# Fitting a minibinder to aminodeoxychorismate lyase

The surface in question on aminodeoxychorismate lyase from Gallaecimonas consists of a strand, a neighbouring helix and the loops around them. It mixes greasy and aromatic side chains with charged ones.

The target sequence, possibly one domain of the enzyme: MLSLEPYPSRLQYGDGHFTTVRVSAGLPVNWQAHQYRLDEACARLAMAPIDWQALTPAVMAEAKLQGQGGLKILVARAPGGRGYKPGPGENHIWLSRFAEPAHYPQWRQAGISLAQLPITLGSSPLLAGLKHCNRLEQVLAAQALIELNCDDGILLDESGHVVSAISANVFWFNDGKLHTPSLDKAGVQGTLRSQILAQSSVLVGRWGFDALLAADEVFITNALMGVVPVRRIEPKHFGDFSQTRSLINNLQL

The starting binder, 63 residues long: DDDDDEDKEILSYLESIVEEYMEENDSDDEDDEIESAEKNKKYGYYVVRFKFGGEDKSLYRFR

In silico complex, binder last:
Amino acid sequence: MLSLEPYPSRLQYGDGHFTTVRVSAGLPVNWQAHQYRLDEACARLAMAPIDWQALTPAVMAEAKLQGQGGLKILVARAPGGRGYKPGPGENHIWLSRFAEPAHYPQWRQAGISLAQLPITLGSSPLLAGLKHCNRLEQVLAAQALIELNCDDGILLDESGHVVSAISANVFWFNDGKLHTPSLDKAGVQGTLRSQILAQSSVLVGRWGFDALLAADEVFITNALMGVVPVRRIEPKHFGDFSQTRSLINNLQL
Amino acid sequence: DDDDDEDKEILSYLESIVEEYMEENDSDDEDDEIESAEKNKKYGYYVVRFKFGGEDKSLYRFR
């Protein structure tokens, strides 16, 4: 009798991690930062290391074929093992080419609206900062956003501190000083966030939602959208993106 | 000779993973299909290239 058993996929346990790479002029943007992210995740998750001598040329070929848009790299732990216990095999790496979302140029130009989301993130210091495949909180957040008539939303942790937007890091200016949340207990350490932290003076800490309402300017970032200013977080309206635009120009973002 | 048989088994396995993915995630795009399955002889990895939901995707396995 032939068995139609599914292959044993560890993605059922969220046993993998990923990155989204912007492709411009046939090249992966900020490629070294994406390599560091994937290496850190493999090390922290005790996954087999990535063979960059083999993977980098594959990524370069995919980026050339894409020309302009995005490339997702998903690193799934080898199938096999028993229950939670992993087997000894090599990772499976999925590459997906896709177009940049059509609304991103308008978002960059005009800014977006953010809601405060009713979903809070749990504390997970073991996994915080990683872009791992355990994303149900973000799925529920995206569902909650549907009813809020905003472009994106802010996630808080259970202590009421700002963490991020659904799939982007958040920054704000107050009194000429740039702020971003600590991600030591929740959230994803974005590659563009890391670039901003490396090239400018940023206060990293914990703030409640009212810090965003008191801010002079707010923006969100991820590798694919770049920097997107926020024009509204009810009841606050932001009419001035000049510090955000200056940051973009000075850091060549 | 024995390497060729192993390569065919690995590629067939990877194709089956892609086929199950496409079946489980059904899309309206009539162009969904596996386009190629091959070993890259220079770097020694296996790749299955396919179209799904109007997007180009690949599954890689590095040895």
């Amino acid at each position: 009798m032939l068995s139609l058993e599914p292959y044993p996929s560890r993605l059922q346990y969220g046993d993998g991690h990923f990155t989204t790479v912007r492709v411009s002029a046939g090249l992966p943007v900020n490629w070294q930062a994406h390599q560091y992210r994937l290496d850190e995740a493999c090390a922290r998750l005790a996954m087999a290391p990535i063979d960059w001598q083999a993977l980098t040329p594959a990524v370069m070929a995919e980026a050339k074929l894409q020309g302009q848009g995005g490339l997702k790299i998903l690193v799934a732990r080898a199938p096999g093992g028993r229950g939670y216990k992993p087997g000894p095999g090599e990772n499976h790496i999925w590459l997906s080419r896709f177009a940049e979302p059509a609304h991103y140029p308008q978002w960059r130009q005009a800014g977006i609206s953010l809601a405060q989301l009713p979903i809070t993130l749990g504390s997970s210091p073991l996994l915080a900062g990683l872009k791992h495949c355990n994303r149900l909180e973000q799925v529920l957040a995206a569902q909650a956003l549907i009813e809020l008539n905003c472009d994106d939303g802010i996630l808080l942790d259970e202590s009421g501190h700002v963490v991020s937007a659904i799939s982007a890091n958040v920054f704000w200016f107050n009194d000429g000083k740039l702020h971003t949340p600590s991600l030591d207990k929740a959230g994803v350490q974005g590659t563009l966030r890391s670039q901003i932290l490396a090239q400018s003076s940023v206060l990293v800490g914990r703030w409640g939602f009212d810090a965003l309402l008191a801010a002079d300017e707010v923006f969100i970032t991820n590798a694919l959208m770049g920097v997107v200013p926020v024009r509204r977080i009810e009841p606050k309206h932001f009419g001035d993106f000049s510090q955000t635009r200056s940051l973009i120009n000075n850091l060549q973002l | 000779d024995d390497d060729d048989d192993e390569d065919k088994e690995i590629l067939s396995y990877l194709e089956s993973i892609v086929e199950e993915y496409m079946e489980e995630n059904d899309s309206d795009d009539e162009d969904d299909e596996i386009e190629s399955a091959e070993k890259n002889k220079k770097y020694g990895y296996y790749v299955v290239r396919f179209k799904f939901g109007g997007e180009d995707k690949s599954l890689y396995r590095f040895r």

All structures and changes in binding here come from computation, with no measurements behind them. Each mutant is compared with the parent sequence, meaning the best design so far.

## The binder's first helix and its sheet

Problem: Binder I17 sits in the first helix. Its contacts are unknown, because the starting design cannot be placed reliably on the target. Does I17L do anything to predicted binding?

Solution: Yes, it weakens it. The mutant has no dependable placement either. Leucine has the same size as isoleucine but branches farther from the backbone, so shape may matter here.

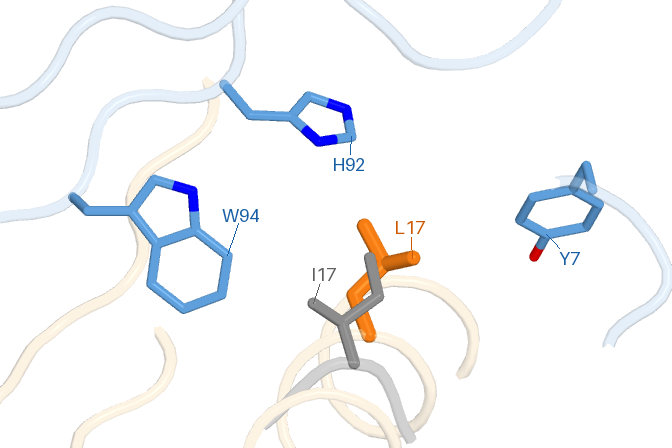
I17L beside target Y7, H92 and W94, with the old side chain in gray, the new one in orange and target residues in blue. These views use one predicted model apiece and draw its polar contacts as dashes; the description keeps to bonds found in a majority of the models.

Problem: Binder Y45, in the second strand, has no established partner. Does Y45H represent an improvement in predicted binding?

Solution: No, a regression, and the docking stays uncertain. Histidine's smaller, more polar ring may offer less packing surface.

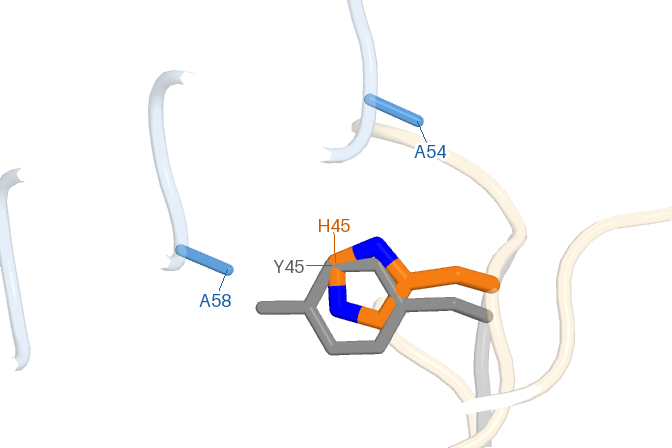
Y45H with target A54 and A58.

Problem: Binder L59 lies in the third strand, its contacts also unresolved. How does L59S affect modelled binding?

Solution: Unfavourably: binding suffers, and no clear arrangement emerges. Serine gives up most of a hydrophobic side chain, which could cost packing within the binder or against the target.

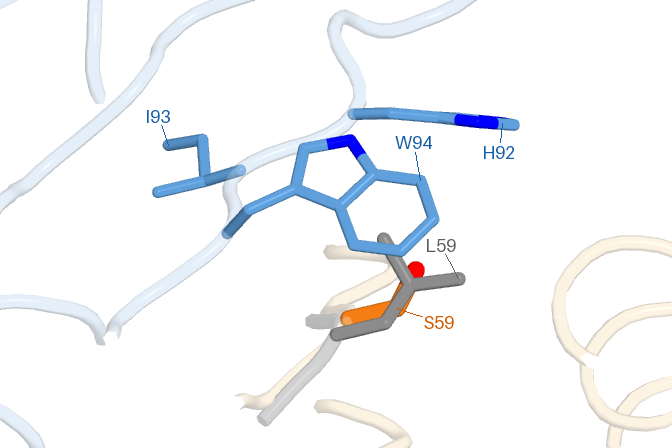
L59S with target H92, I93 and W94.

Problem: Back in the helix, I17 still has no known partner. What happens to expected affinity when I17K is introduced?

Solution: Affinity falls, with the binder's position still in doubt. A long, charged lysine is plausibly a poor substitute for a compact, branched side chain.

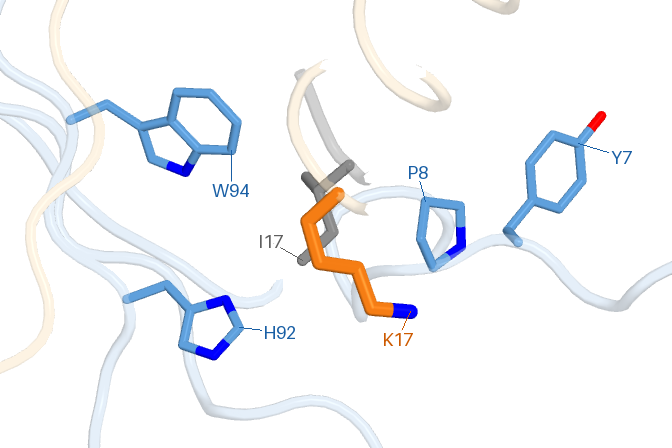
I17K with target Y7, P8, H92 and W94.

Problem: Binder Y43 occupies a loop, with no contacts that can be trusted. Does Y43L leave predicted affinity intact?

Solution: Yes, it is about the same. Losing the ring and hydroxyl does nothing to settle the docking, and the parent sequence keeps its tyrosine.

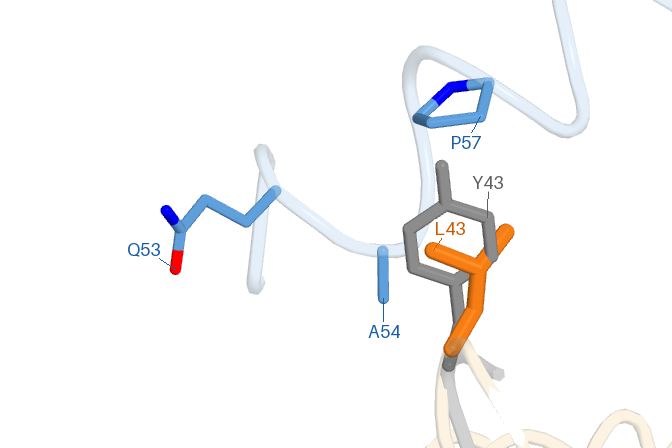
Y43L with target Q53, A54 and P57.

## Along the third strand

Problem: Binder D56 is an acidic residue in the third strand, its partners undetermined. What's the likely effect of D56E?

Solution: Likely a loss in binding. The charge is preserved and the side chain is one carbon longer, but without a reliable complex, no contact explains the loss.

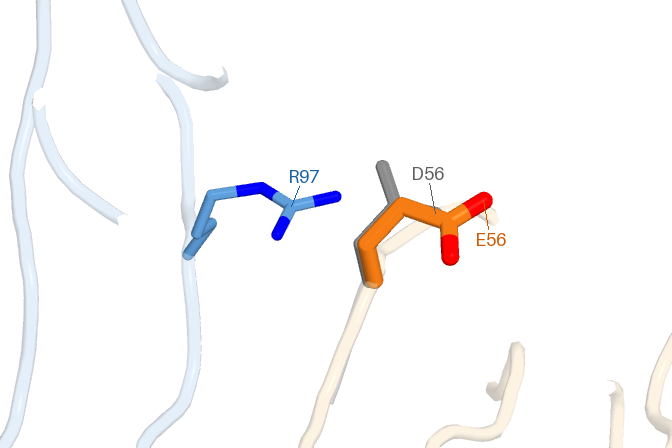
D56E with target R97.

Problem: Next door, binder K57 has no assignable contacts either. Does K57R do anything to computed binding?

Solution: Yes, it weakens it. Arginine keeps the positive charge on a broader tip, but the placement remains too uncertain to say why that hurts. The starting design is still the parent sequence.

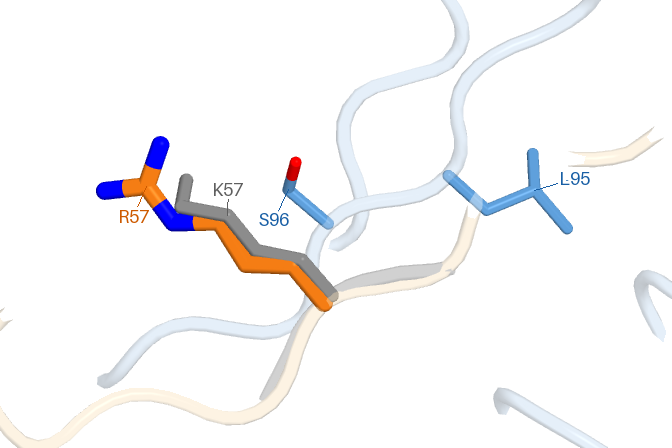
K57R with target L95 and S96.

Problem: Binder F62, near the end of this strand, has no defined place on the target. Is F62I an improvement in predicted binding?

Solution: No, binding is neither clearly better nor worse. The model does now pack I62 against target A54 and L55, hinting that an aliphatic side chain can settle on the target's helix. The replacement is not kept.

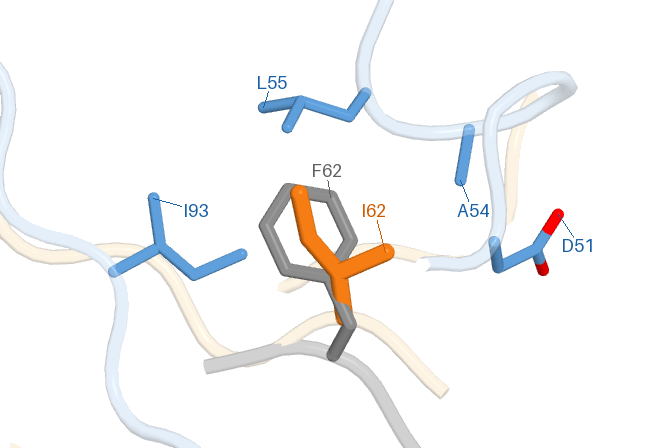
F62I with target D51, A54, L55 and I93.

Problem: Starting again from F62 and its unresolved contacts, how would you characterise the effect of F62L on predicted binding?

Solution: Strongly favourable: binding improves by a wide margin. L62 nestles against target D51, A54, L55 and I93, spanning the helix and the strand. Leucine probably fits this largely hydrophobic nook better than a rigid ring or isoleucine, which branches right beside the backbone. This mutant becomes the parent sequence.

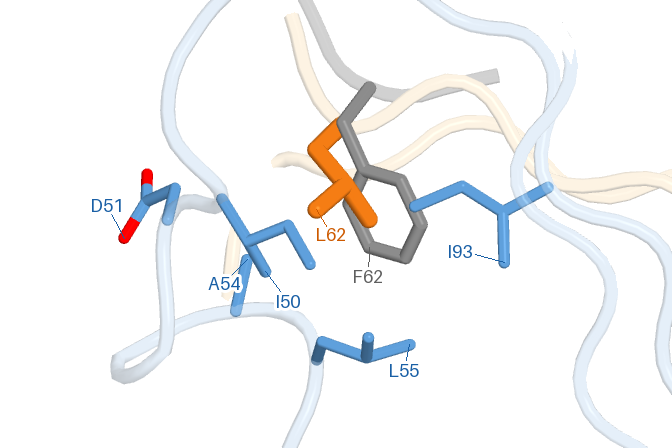
F62L with target I50, D51, A54, L55 and I93.

Problem: Binder L62 now touches target D51, A54, L55 and I93. What happens to modelled affinity with L62Y?

Solution: Affinity falls steeply, and the binder loses its well-defined position. Both tyrosine and phenylalanine leave the docking uncertain, suggesting that the nook is too tight for these rings. Leucine stays.

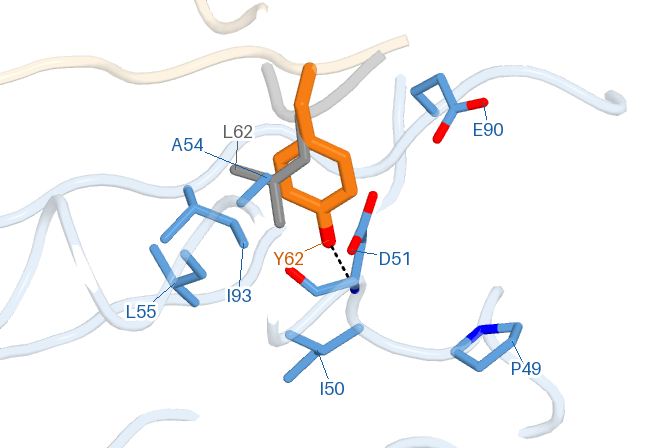
L62Y with target I50, D51, A54, L55, E90 and I93.

## Around the target's strand and the loop before it

Problem: In the current parent sequence, binder I17 rests against target W94. Does I17A leave predicted affinity intact?

Solution: No, affinity drops sharply, and the complex can no longer be modelled with confidence. Alanine's lone methyl group is probably too short to support the tryptophan's broad ring.

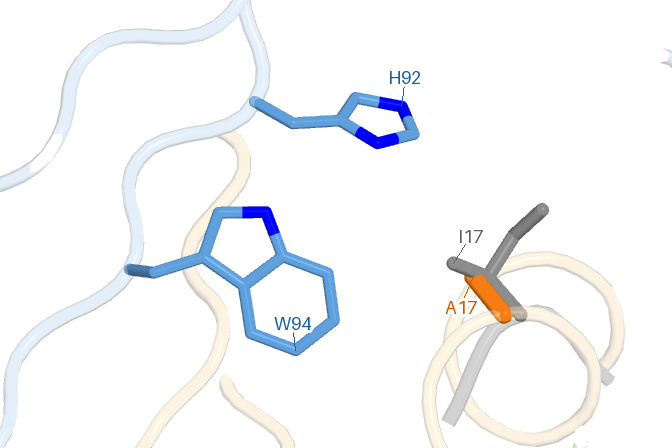
I17A with target H92 and W94.

Problem: Binder R61, in the third strand, lies against E90 in a target loop. What's the likely effect of R61L?

Solution: Likely a gain in binding. L61 still touches E90. Elsewhere, binder Y13 gains a hydrogen bond to target H92, while binder L62 loses contact with A54 and binder R63 with E90.

Removing a positive charge beside a glutamate might look costly, but the arginine shows only packing there, with no salt bridge. Leucine can supply that packing, and may let the binder settle a little differently. R61L joins F62L in the parent sequence.

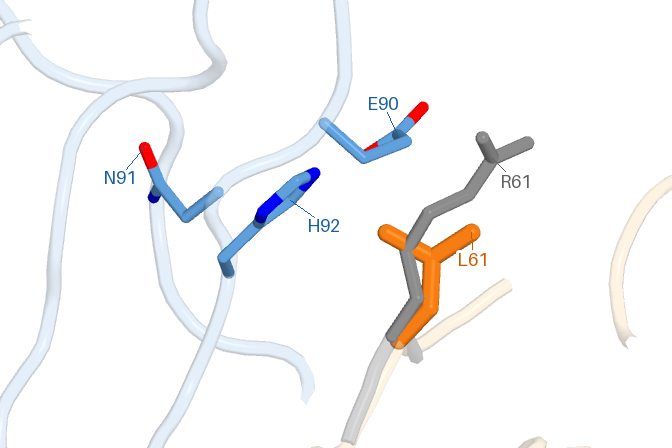
R61L with target E90, N91 and H92.

## The second strand, its loop and the binder's helix

Problem: Binder V47, in the second strand, makes no consistent contact with the target. Does V47I do anything to predicted binding?

Solution: Yes, it weakens it. I47 just grazes target E62, while binder E9 and Y13 pick up contacts with target L4. The extra carbon may nudge the binder into a poorer fit, though the contacts give no clear explanation. Valine is retained.

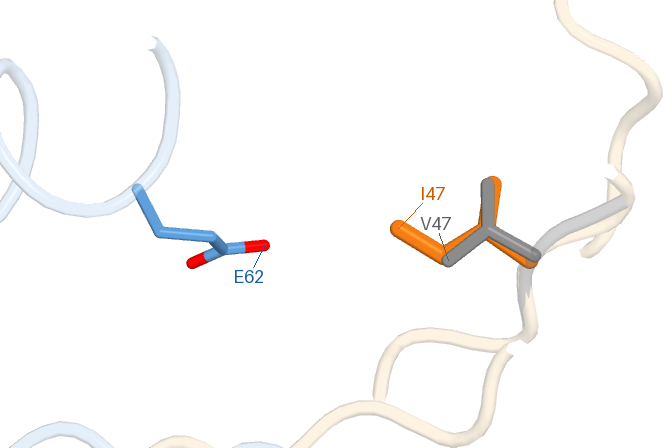
V47I with target E62.

Problem: Binder Y43 leans from its loop onto P57 in the target's helix. Does Y43H represent an improvement in computed binding?

Solution: No, binding is about level. H43 also packs against P57. Together with the earlier leucine result, this suggests a tolerant position, and tyrosine stays.

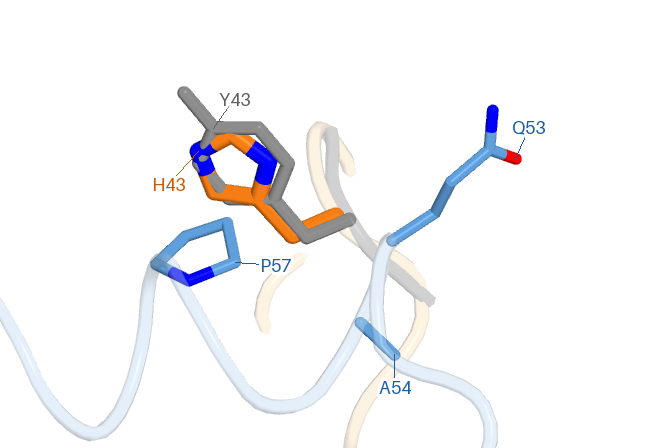
Y43H with target Q53, A54 and P57.

Problem: Binder E15 is in the first helix and has no lasting contact with the target. How does E15M affect predicted binding?

Solution: It is neutral: binding is essentially unaltered. Methionine finds no steady partner either, which probably explains why trading charge for grease matters so little. The replacement is not carried forward.

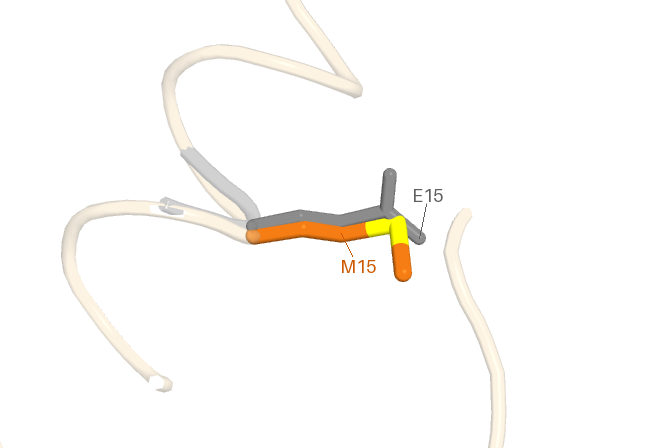
E15M, with no target residue close enough to be drawn.

Problem: Binder I17 packs against target W94. What happens to expected affinity when I17T is introduced?

Solution: Affinity holds steady, and T17 keeps the W94 contact. Threonine is more polar than isoleucine but shares its branch at the beta carbon. Leucine, lysine and alanine all lack that branch and all fare worse, so bulk near the backbone may be what counts, although the first two were tried before the binder had a clear placement. The parent sequence keeps isoleucine.

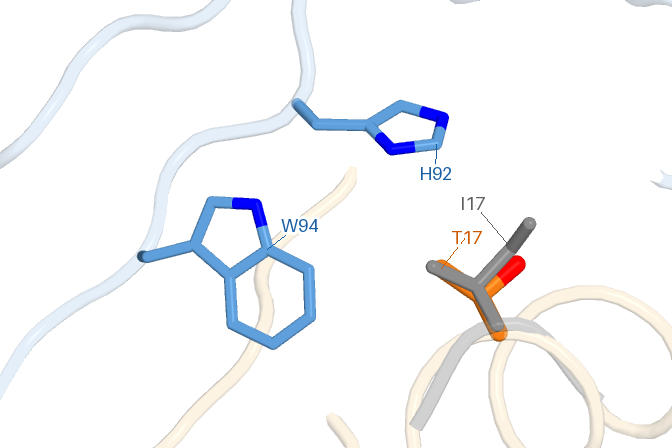
I17T with target H92 and W94.

## The assembled interface

The best design carries F62L and R61L. It is predicted to bind far better than the start, with a confidently modelled interface.

Its sequence: DDDDDEDKEILSYLESIVEEYMEENDSDDEDDEIESAEKNKKYGYYVVRFKFGGEDKSLYLLR

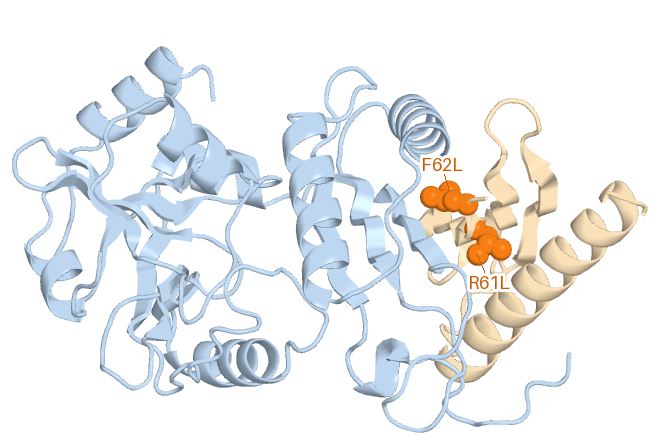
The whole final complex, with the target in pale blue, the binder in pale orange and the side chains that differ from the start as orange spheres.

## What this target wants

The predictions favour a binder that pairs a strand with the target's own. Binder D56, S58 and Y60 make backbone hydrogen bonds to target R97, L95 and I93, respectively. D56 also forms a salt bridge with R97, and binder K57 hydrogen-bonds to target S96. Even the conservative D56E and K57R look unfavourable, though both were tried only in the poorly placed starting design.

The clearest preference is leucine at binder position 62, against target L55 and I93. Phenylalanine, tyrosine and isoleucine all fall well short in predicted binding. At position 61, leucine is favoured over arginine beside target E90.

Target W94 is covered by binder I17, Y21, F50 and L59, a cluster that suggests a need for hydrophobic packing. Position 17 seems to prefer a beta-branched residue, isoleucine or threonine, and position 59 favours leucine over serine. Binder Y13 adds packing and a hydrogen bond at neighbouring target H92.

On the target's helix, binder Y45 and Y60 pack against A58. Target E62 takes a salt bridge from binder R49 and hydrogen bonds from S58 and Y60. Those three positions, like 13, 21 and 50, were never varied, so their roles rest on the model alone.

Binder positions 15 and 43 tolerate the replacements tried. The predictions argue against histidine at 45, isoleucine at 47 and, most strongly, alanine at 17 or an aromatic ring at 62.